Q: The target is a DUF2848 domain-containing protein from Pseudonocardiaceae.

Target sequence: MTLTFTVAGTGEQLTLADFDLVIAGYTGRDEASVKKHIDELAAIGVAPPESVPAFYPVDSALATQAAAVEVEGTNTSGEVEPVLIRAGGKLYLTVGSDHTDRDVERESVAKSKAACVKPLGTTVVPADGIDWDAVAAASTVDGAAYQRGFLSALRVPTDVLGRYQGPAERDLVIFCGTLPLLDGEFVAGARWTLSLALPDGVELTHAYTVS

Starting minibinder: QHFDPTPEIRKDFFREFRKYLRLVYAEFGLPPPFKRDPDDDGTLITFKELLAKMSKRYGKDLAIYVLKRYFLENFVN

Predicted starting complex, target first:
């Protein structure tokens, strides 16, 4: 499996061939609120995670930069996320979607992370010096706004990575969590767009279709 | 046994779930991320009150089934 990125501004190419793919969950900014909701979920049968943030290693073959992807479930939806790429001792930001089978998720959050491909964009920026709270994230499904907000709602992505205990020498693709939904409900649609808008005017985007 | 609720029942669940979400967001000084439903009277309820109310209306099994989905949608990313 090979991922290829272009670094914004320089045009330099970055290629990952042998990397770990990790999905982080429970990444809301307010740790006390996150822990309270873990307890409420446990009361209705959702097992608590082993840690906050939770880290779900998955098969790296699930990462895809393709514009058209296939999923087996009929009730699947995307999640716009900041994605950190660690390669060659350097750290980059791109945009991705933790596309998730919501029927599988009802039974197991961990299994749901492995049930769908994880779409990624093709452009990265160096992650150094980013004002994370000023990064705007958005997604659409079938042309309708699905998520919109700022990464200030989330734990800082570099802090999420700093809590990850996996092998530091490995190249890594890590999905760092998503914003709440504008309408509070999943939408199972076919055409997804994702964006991160940085305060310096750089915009990281990706679009994919699901079948 | 689990059933998909009708659109009318789903709307009722979501209206009551939003009252809980408003309480959660208010406790942390944050605006809720969702649009205001015109049928929403602005009341707030705790999680225990939400579960009890929906269990009384629709039975405990359906209430847990539907509310688990809404929790996952809003608190697990």
């Amino acid at each position: 499996m090979t991922l290829t990125f272009t670094v914004a501004g320089t045009g330099e190419q970055l290629t990952l061939a042998d990397f770990d793919l990790v999905i982080a969950g429970y990444t809301g900014r307010d740790e006390a609120s996150v822990k309270k909701h873990i307890d409420e979920l446990a009361a209705i049968g959702v097992a608590p995670p082993e840690s906050v943030p939770a880290f779900y290693p998955v098969d790296s073959a699930l990462a895809t930069q393709a514009a058209a992807v296939e999923v087996e479930g009929t009730n699947t939806s995307g999640e716009v996320e900041p994605v950190l790429i660690r390669a060659g001792g350097k750290l980059y930001l791109t945009v991705g979607s933790d596309h998730t089978d919501r029927d599988v998720e009802r039974e197991s959050v961990a299994k749901s992370k492995a049930a769908c491909v994880k779409p990624l964009g093709t452009t990265v920026v160096p992650a150094d010096g980013i004002d994370w709270d000023a990064v705007a994230a958005a997604s659409t499904v079938d042309g309708a706004a699905y998520q919109r907000g700022f990464l200030s709602a989330l734990r800082v992505p570099t802090d999420v990575l700093g809590r990850y205990q996996g092998p530091a020498e490995r190249d890594l693709v890590i999905f760092c969590g998503t914003l709440p939904l504008l309408d509070g409900e999943f939408v199972a649609g076919a055409r997804w767009t994702l964006s991160l808008a940085l305060p310096d005017g750089v915009e990281l985007t990706h679009a994919y279709t699901v079948s | 046994q689990h059933f998909d609720p009708t659109p009318e029942i789903r709307k009722d669940f979501f209206r009551e779930f939003r009252k809980y979400l408003r309480l959660v967001y208010a406790e942390f000084g944050l605006p809720p991320p969702f649009k205001r439903d015109p049928d929403d009277d602005g009341t707030l309820i705790t999680f225990k009150e939400l579960l009890a109310k929906m269990s009384k209306r629709y039975g405990k099994d359906l209430a847990i089934y539907v509310l688990k989905r809404y929790f996952l949608e809003n608190f697990v990313n």

A: The structures and effects described here are a model's predictions, not measurements, and real binding may differ.

Q: Can I order the binder substitution I64G without worrying about losing binding?

A: Yes, binding is predicted to hold steady. I64, on helix 3, rests against the target's I44, while glycine makes no lasting contact, so this contact seems dispensable. The starting sequence remains the best design so far.

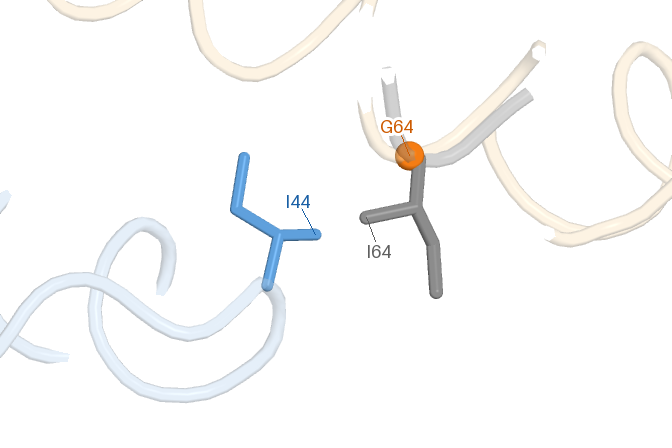
I64G beside target I44, with the old side chain gray, the new one orange and target residues blue. Throughout, dashed lines are the polar contacts of just the one model drawn; the text follows the consensus of the predictions, so the two can differ.

Q: Could F71N cost the binder some of its grip?

A: Yes, the predicted grip loosens. F71, on helix 3, lies against target E40, L41 and I44. The variant cannot be placed reliably, but a small polar side chain probably suits this largely hydrophobic patch poorly. F71 stays.

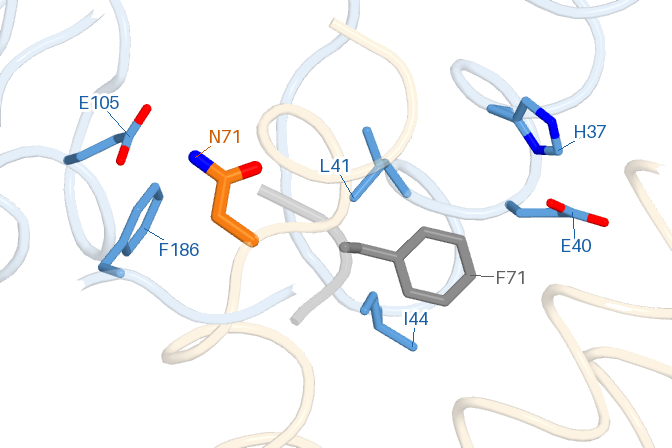
F71N overlaid on the earlier design's pose, near target E40, L41 and I44.

Q: Is E73K something I'd regret ordering?

A: Not really; expected binding is about the same. The binder's E73 touches target E185 and F186 and hydrogen-bonds to the F186 backbone. Lysine keeps only the packing against F186, suggesting that the negative charge is not essential. The substitution is not kept.

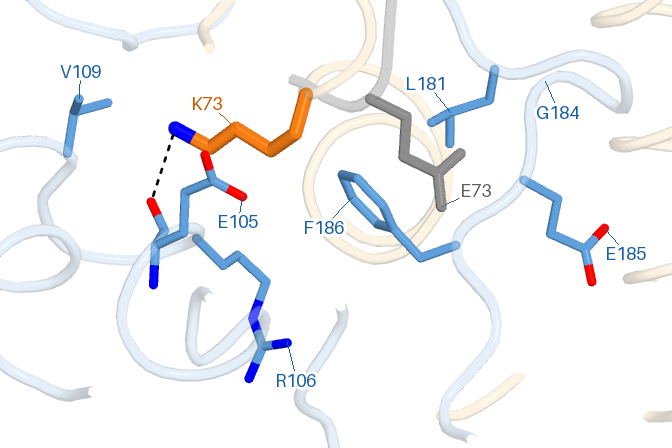
E73K with target E105, L181, E185 and F186.

Q: Is the effect of F14R with R69P on affinity positive, negative or null?

A: Strongly positive, in the prediction. On helix 1, F14 leans on target G184 and E185, whereas arginine forms a salt bridge with E185. On helix 3, R69 pairs with target D103 but sits near the similarly charged R106. Proline gives up that salt bridge and fits against R106, retaining contact with target F186.

Better charge matching could explain the gain, though this step cannot divide the credit. Both substitutions are carried forward in the best design so far.

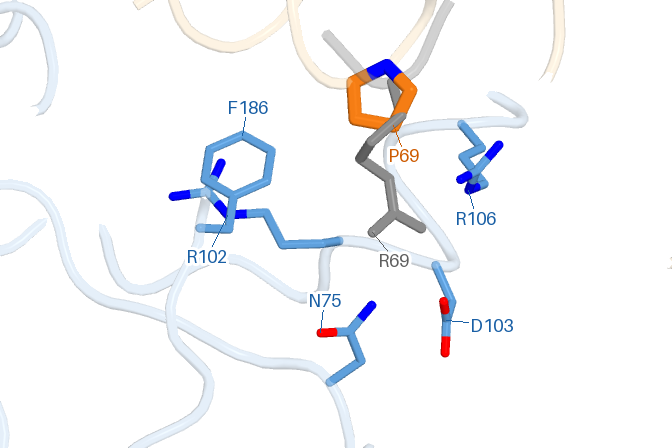
R69P with target D103, R106 and F186.

Q: How would you rate K68E with Y70N?

A: Very harmful to predicted binding, so neither is kept. The binder's K68 lies along target I44, V46 and R106, and its Y70 hydrogen-bonds to target E185. Shorter side chains might lose these contacts, but the variant's placement is uncertain and neither change can be singled out.

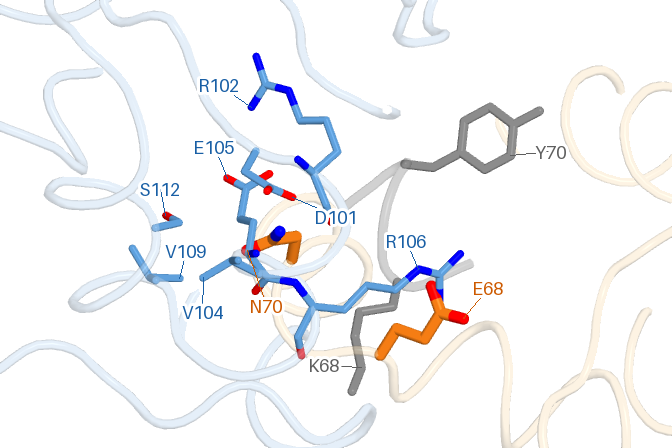
K68E and Y70N overlaid on the earlier design's pose, near target E105, R106 and V109.

Q: Would swapping the best design so far for the F71W variant improve our hit?

A: No, a large setback is predicted. Tryptophan touches target L41 and I44 just as phenylalanine does, but the binder's N77 loses hydrogen bonds to the backbone of target T27 and T178. The larger ring may disturb how helix 3 sits. F71 stays.

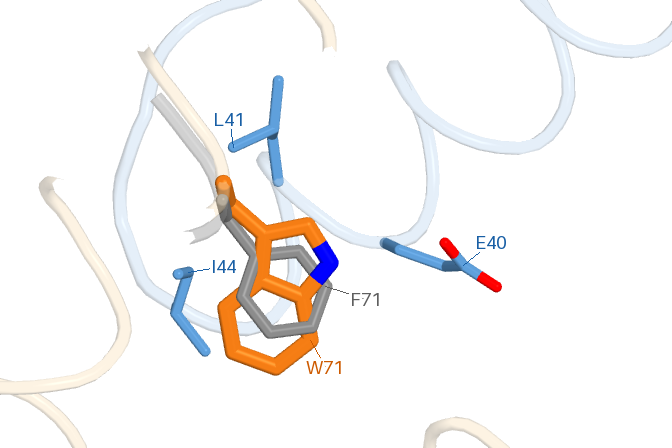
F71W with target E40, L41 and I44.

Q: Can I order R18K with E73A without losing binding?

A: Yes, binding is expected to change little. The binder's R18 hydrogen-bonds to the backbone of target D183, and lysine makes a salt bridge with that residue instead. Alanine at 73 loses contact with target L181 but still touches F186. Both positions seem tolerant, though the pair is not adopted.

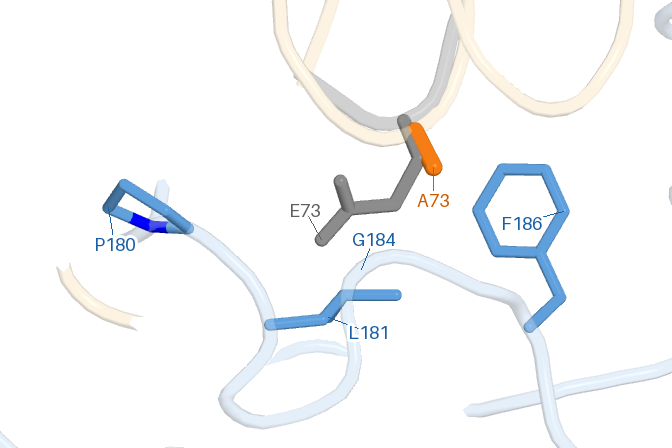
E73A with target P180, L181, G184 and F186.

Q: Could V76M weaken the binder's grip?

A: Yes, the modelled grip loosens. V76, at the end of helix 3, nestles against target Y26, L41 and V109. Methionine keeps the packing and backbone hydrogen bond with Y26 but loses L41 and V109. A compact, branched side chain seems to fit better, and V76 stays.

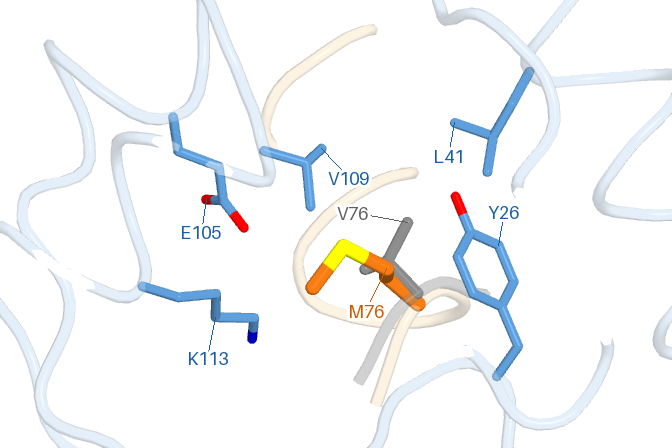
V76M with target Y26, L41 and V109.

Q: Would I regret ordering F47I with Y70R?

A: Probably; predicted binding gets much worse. F47, on helix 2, covers target E40, A43 and I44, while the binder's Y70 hydrogen-bonds to target E185. Arginine could in principle pair with that glutamate, but no dependable pose emerges to show what either replacement does. Both are dropped.

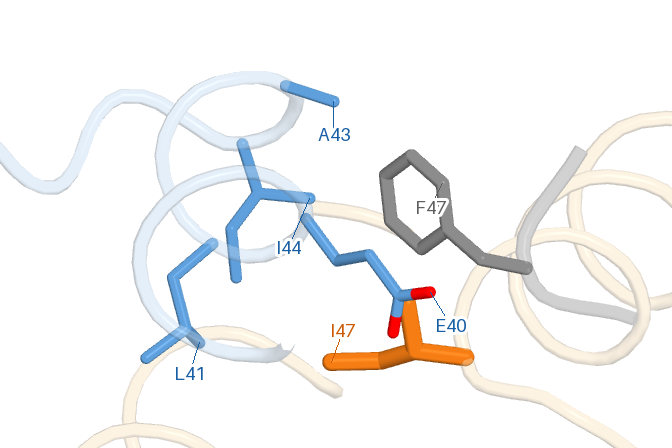
F47I with target E40, A43 and I44.

Q: Is the effect of E27A with F75N positive, negative or null?

A: Strongly negative for computed affinity. Alanine removes the salt bridge from helix 1 to target K36, while asparagine at 75 still touches target H37. The binder shifts, and its Y20 loses a hydrogen bond to H37 as its V24 loses contact there. Either substitution could be responsible, and neither is kept.

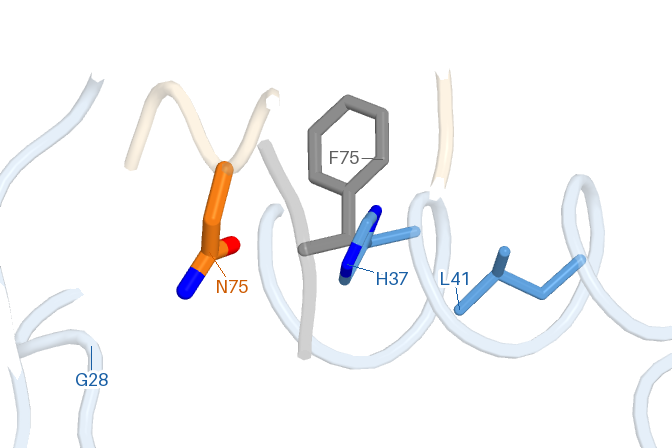
F75N with target G28, H37 and L41.

Q: How does F47H rate as a modification?

A: Harmful, the prediction suggests. Histidine hydrogen-bonds to the backbone of target E40 but gives up phenylalanine's contacts with A43 and I44. The polar bond apparently does not repay the lost hydrophobic packing, so F47 stays.

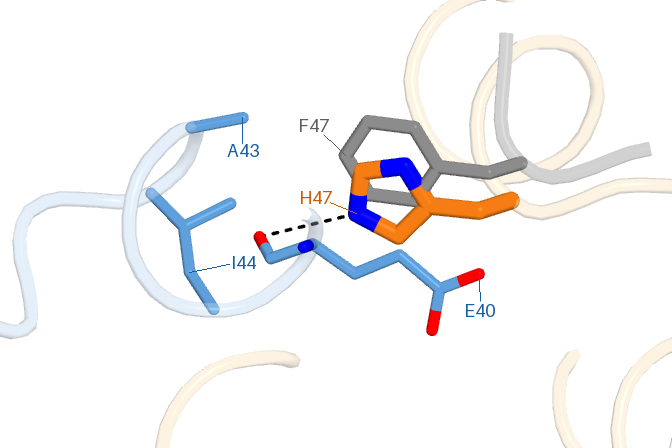
F47H with target E40, A43 and I44.

Q: Would switching to the variant with L67Q and F71A improve our hit?

A: No, a major setback is expected. The binder's L67 only grazes target I44, while its F71 sits against L41 and I44. The variant has no trustworthy pose. Losing hydrophobic bulk here is a plausible cause, though the two effects cannot be separated. Neither goes forward.

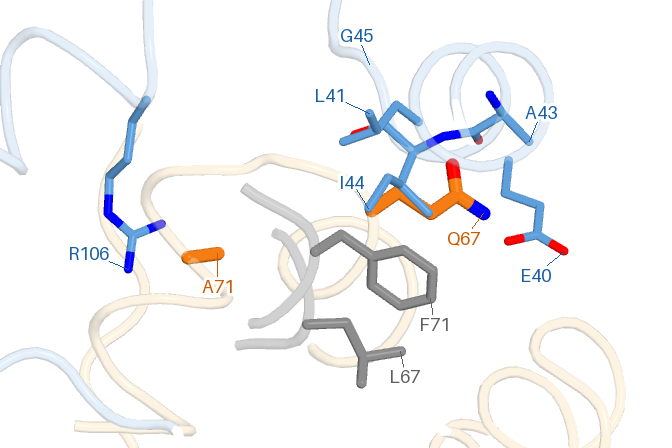
L67Q and F71A overlaid on the earlier design's pose, near target L41 and I44.

Q: Can I order Y25W with V76F without worrying about binding?

A: No, predicted binding drops sharply. Tryptophan on helix 1 makes fuller contact with target P180, but phenylalanine at 76 meets target H37 instead of Y26, L41 and V109, losing the backbone bond to Y26. The ring may be too large for valine's place, although Y25W could contribute. Both are set aside.

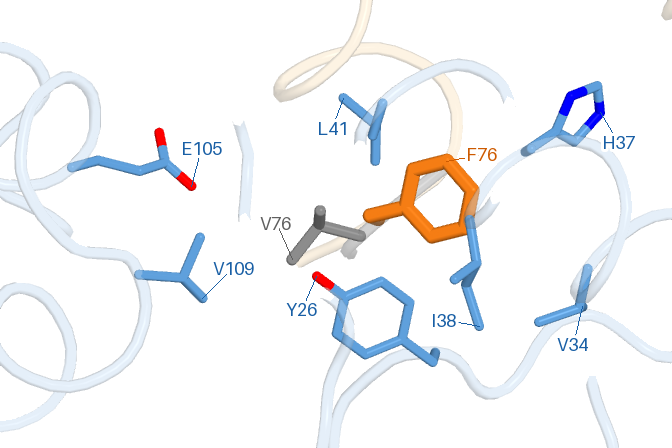
V76F with target Y26, H37, L41 and V109.

Q: Could V76Y alone cost some grip?

A: Yes, the grip is predicted to weaken. Tyrosine still touches target Y26, but the backbone bond and the contacts with L41 and V109 disappear. This again suggests limited room, so valine stays.

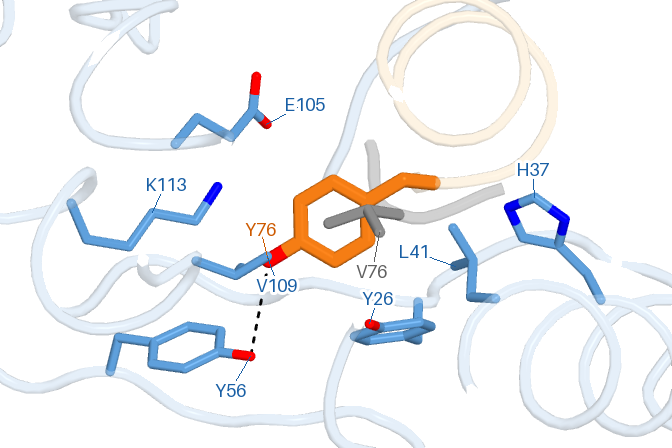
V76Y with target Y26, L41 and V109.

Q: Is P69L an order I'd regret?

A: Probably; modelled binding is far worse. Leucine keeps proline's contact with target R106 but loses F186, and the binder's N77 loses its bonds to the backbone of target T27 and T178. Proline's compact, rigid ring may help position the rest of helix 3. P69 stays.

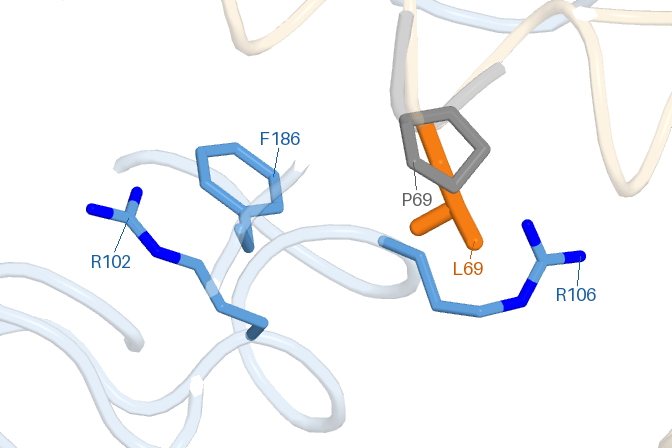
P69L with target R102, R106 and F186.

Q: Is the effect of F75Y on affinity positive, negative or null?

A: Negative, as predicted by the model. The ring still meets target H37, now hydrogen-bonding to it and also touching L41. However, the binder's Y20 loses its hydrogen bonds to target H37 and E40. The added hydroxyl may displace a more useful interaction, and F75 stays.

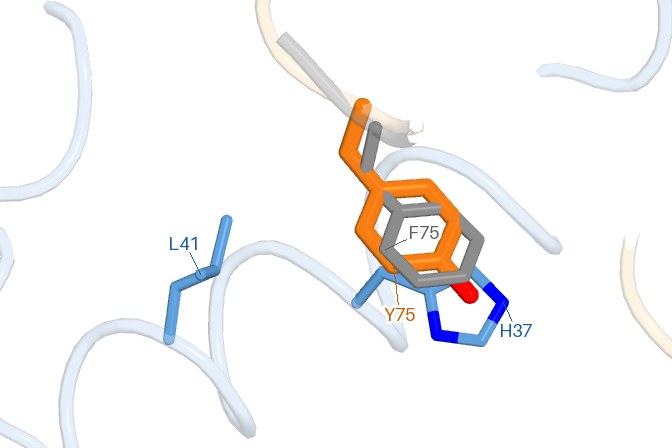
F75Y with target H37 and L41.

Q: How would you rate F71M?

A: Beneficial for predicted binding, and it is carried forward. Methionine keeps the contacts with target L41 and I44 and also reaches E40. The binder's L51 now touches I44, and its L72 touches L41. A flexible hydrophobic chain may let its neighbours settle more closely than a rigid ring does.

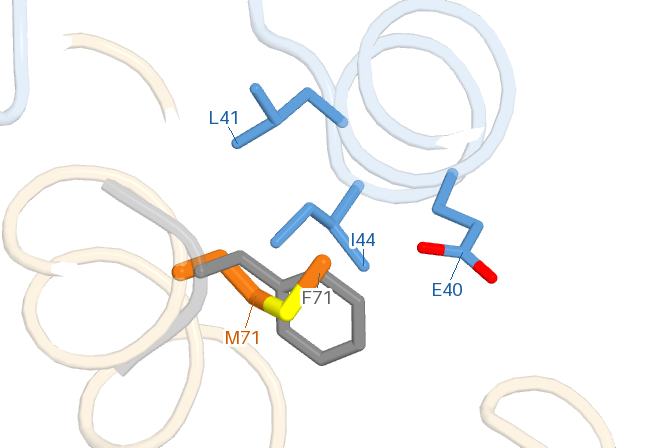
F71M with target E40, L41 and I44.

Q: Which design comes out best overall?

A: The one carrying F14R, R69P and F71M. It is predicted to bind far better than the start, with a confidently modelled interface.

Final sequence: QHFDPTPEIRKDFRREFRKYLRLVYAEFGLPPPFKRDPDDDGTLITFKELLAKMSKRYGKDLAIYVLKPYMLENFVN

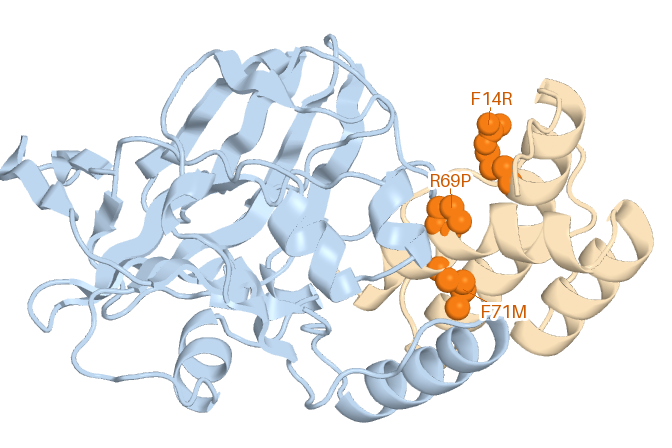
The whole final complex, with the target pale blue, the binder pale orange and the side chains changed by F14R, R69P and F71M as orange spheres.

Q: What does this target want from a binder?

A: The predictions favor well-fitted hydrophobic side chains around target L41 and I44: methionine at binder position 71, phenylalanine at 47 and compact valine at 76, whose backbone pairs with target Y26. Beside target H37, they favor phenylalanine at 75, leaving the binder's Y20 free to hydrogen-bond.

They also favor proline at 69, against target R106 and F186, together with arginine at 14 facing target E185, though arginine's own contribution is not isolated. The binder's E27, K68 and Y70 seem worth keeping, on the evidence of paired substitutions only, while positions 18, 64 and 73 look more forgiving.

They disfavor asparagine or tryptophan at 71, larger side chains at 76, leucine at 69, and new hydrogen bonds at 47 or 75 that come at the expense of existing contacts.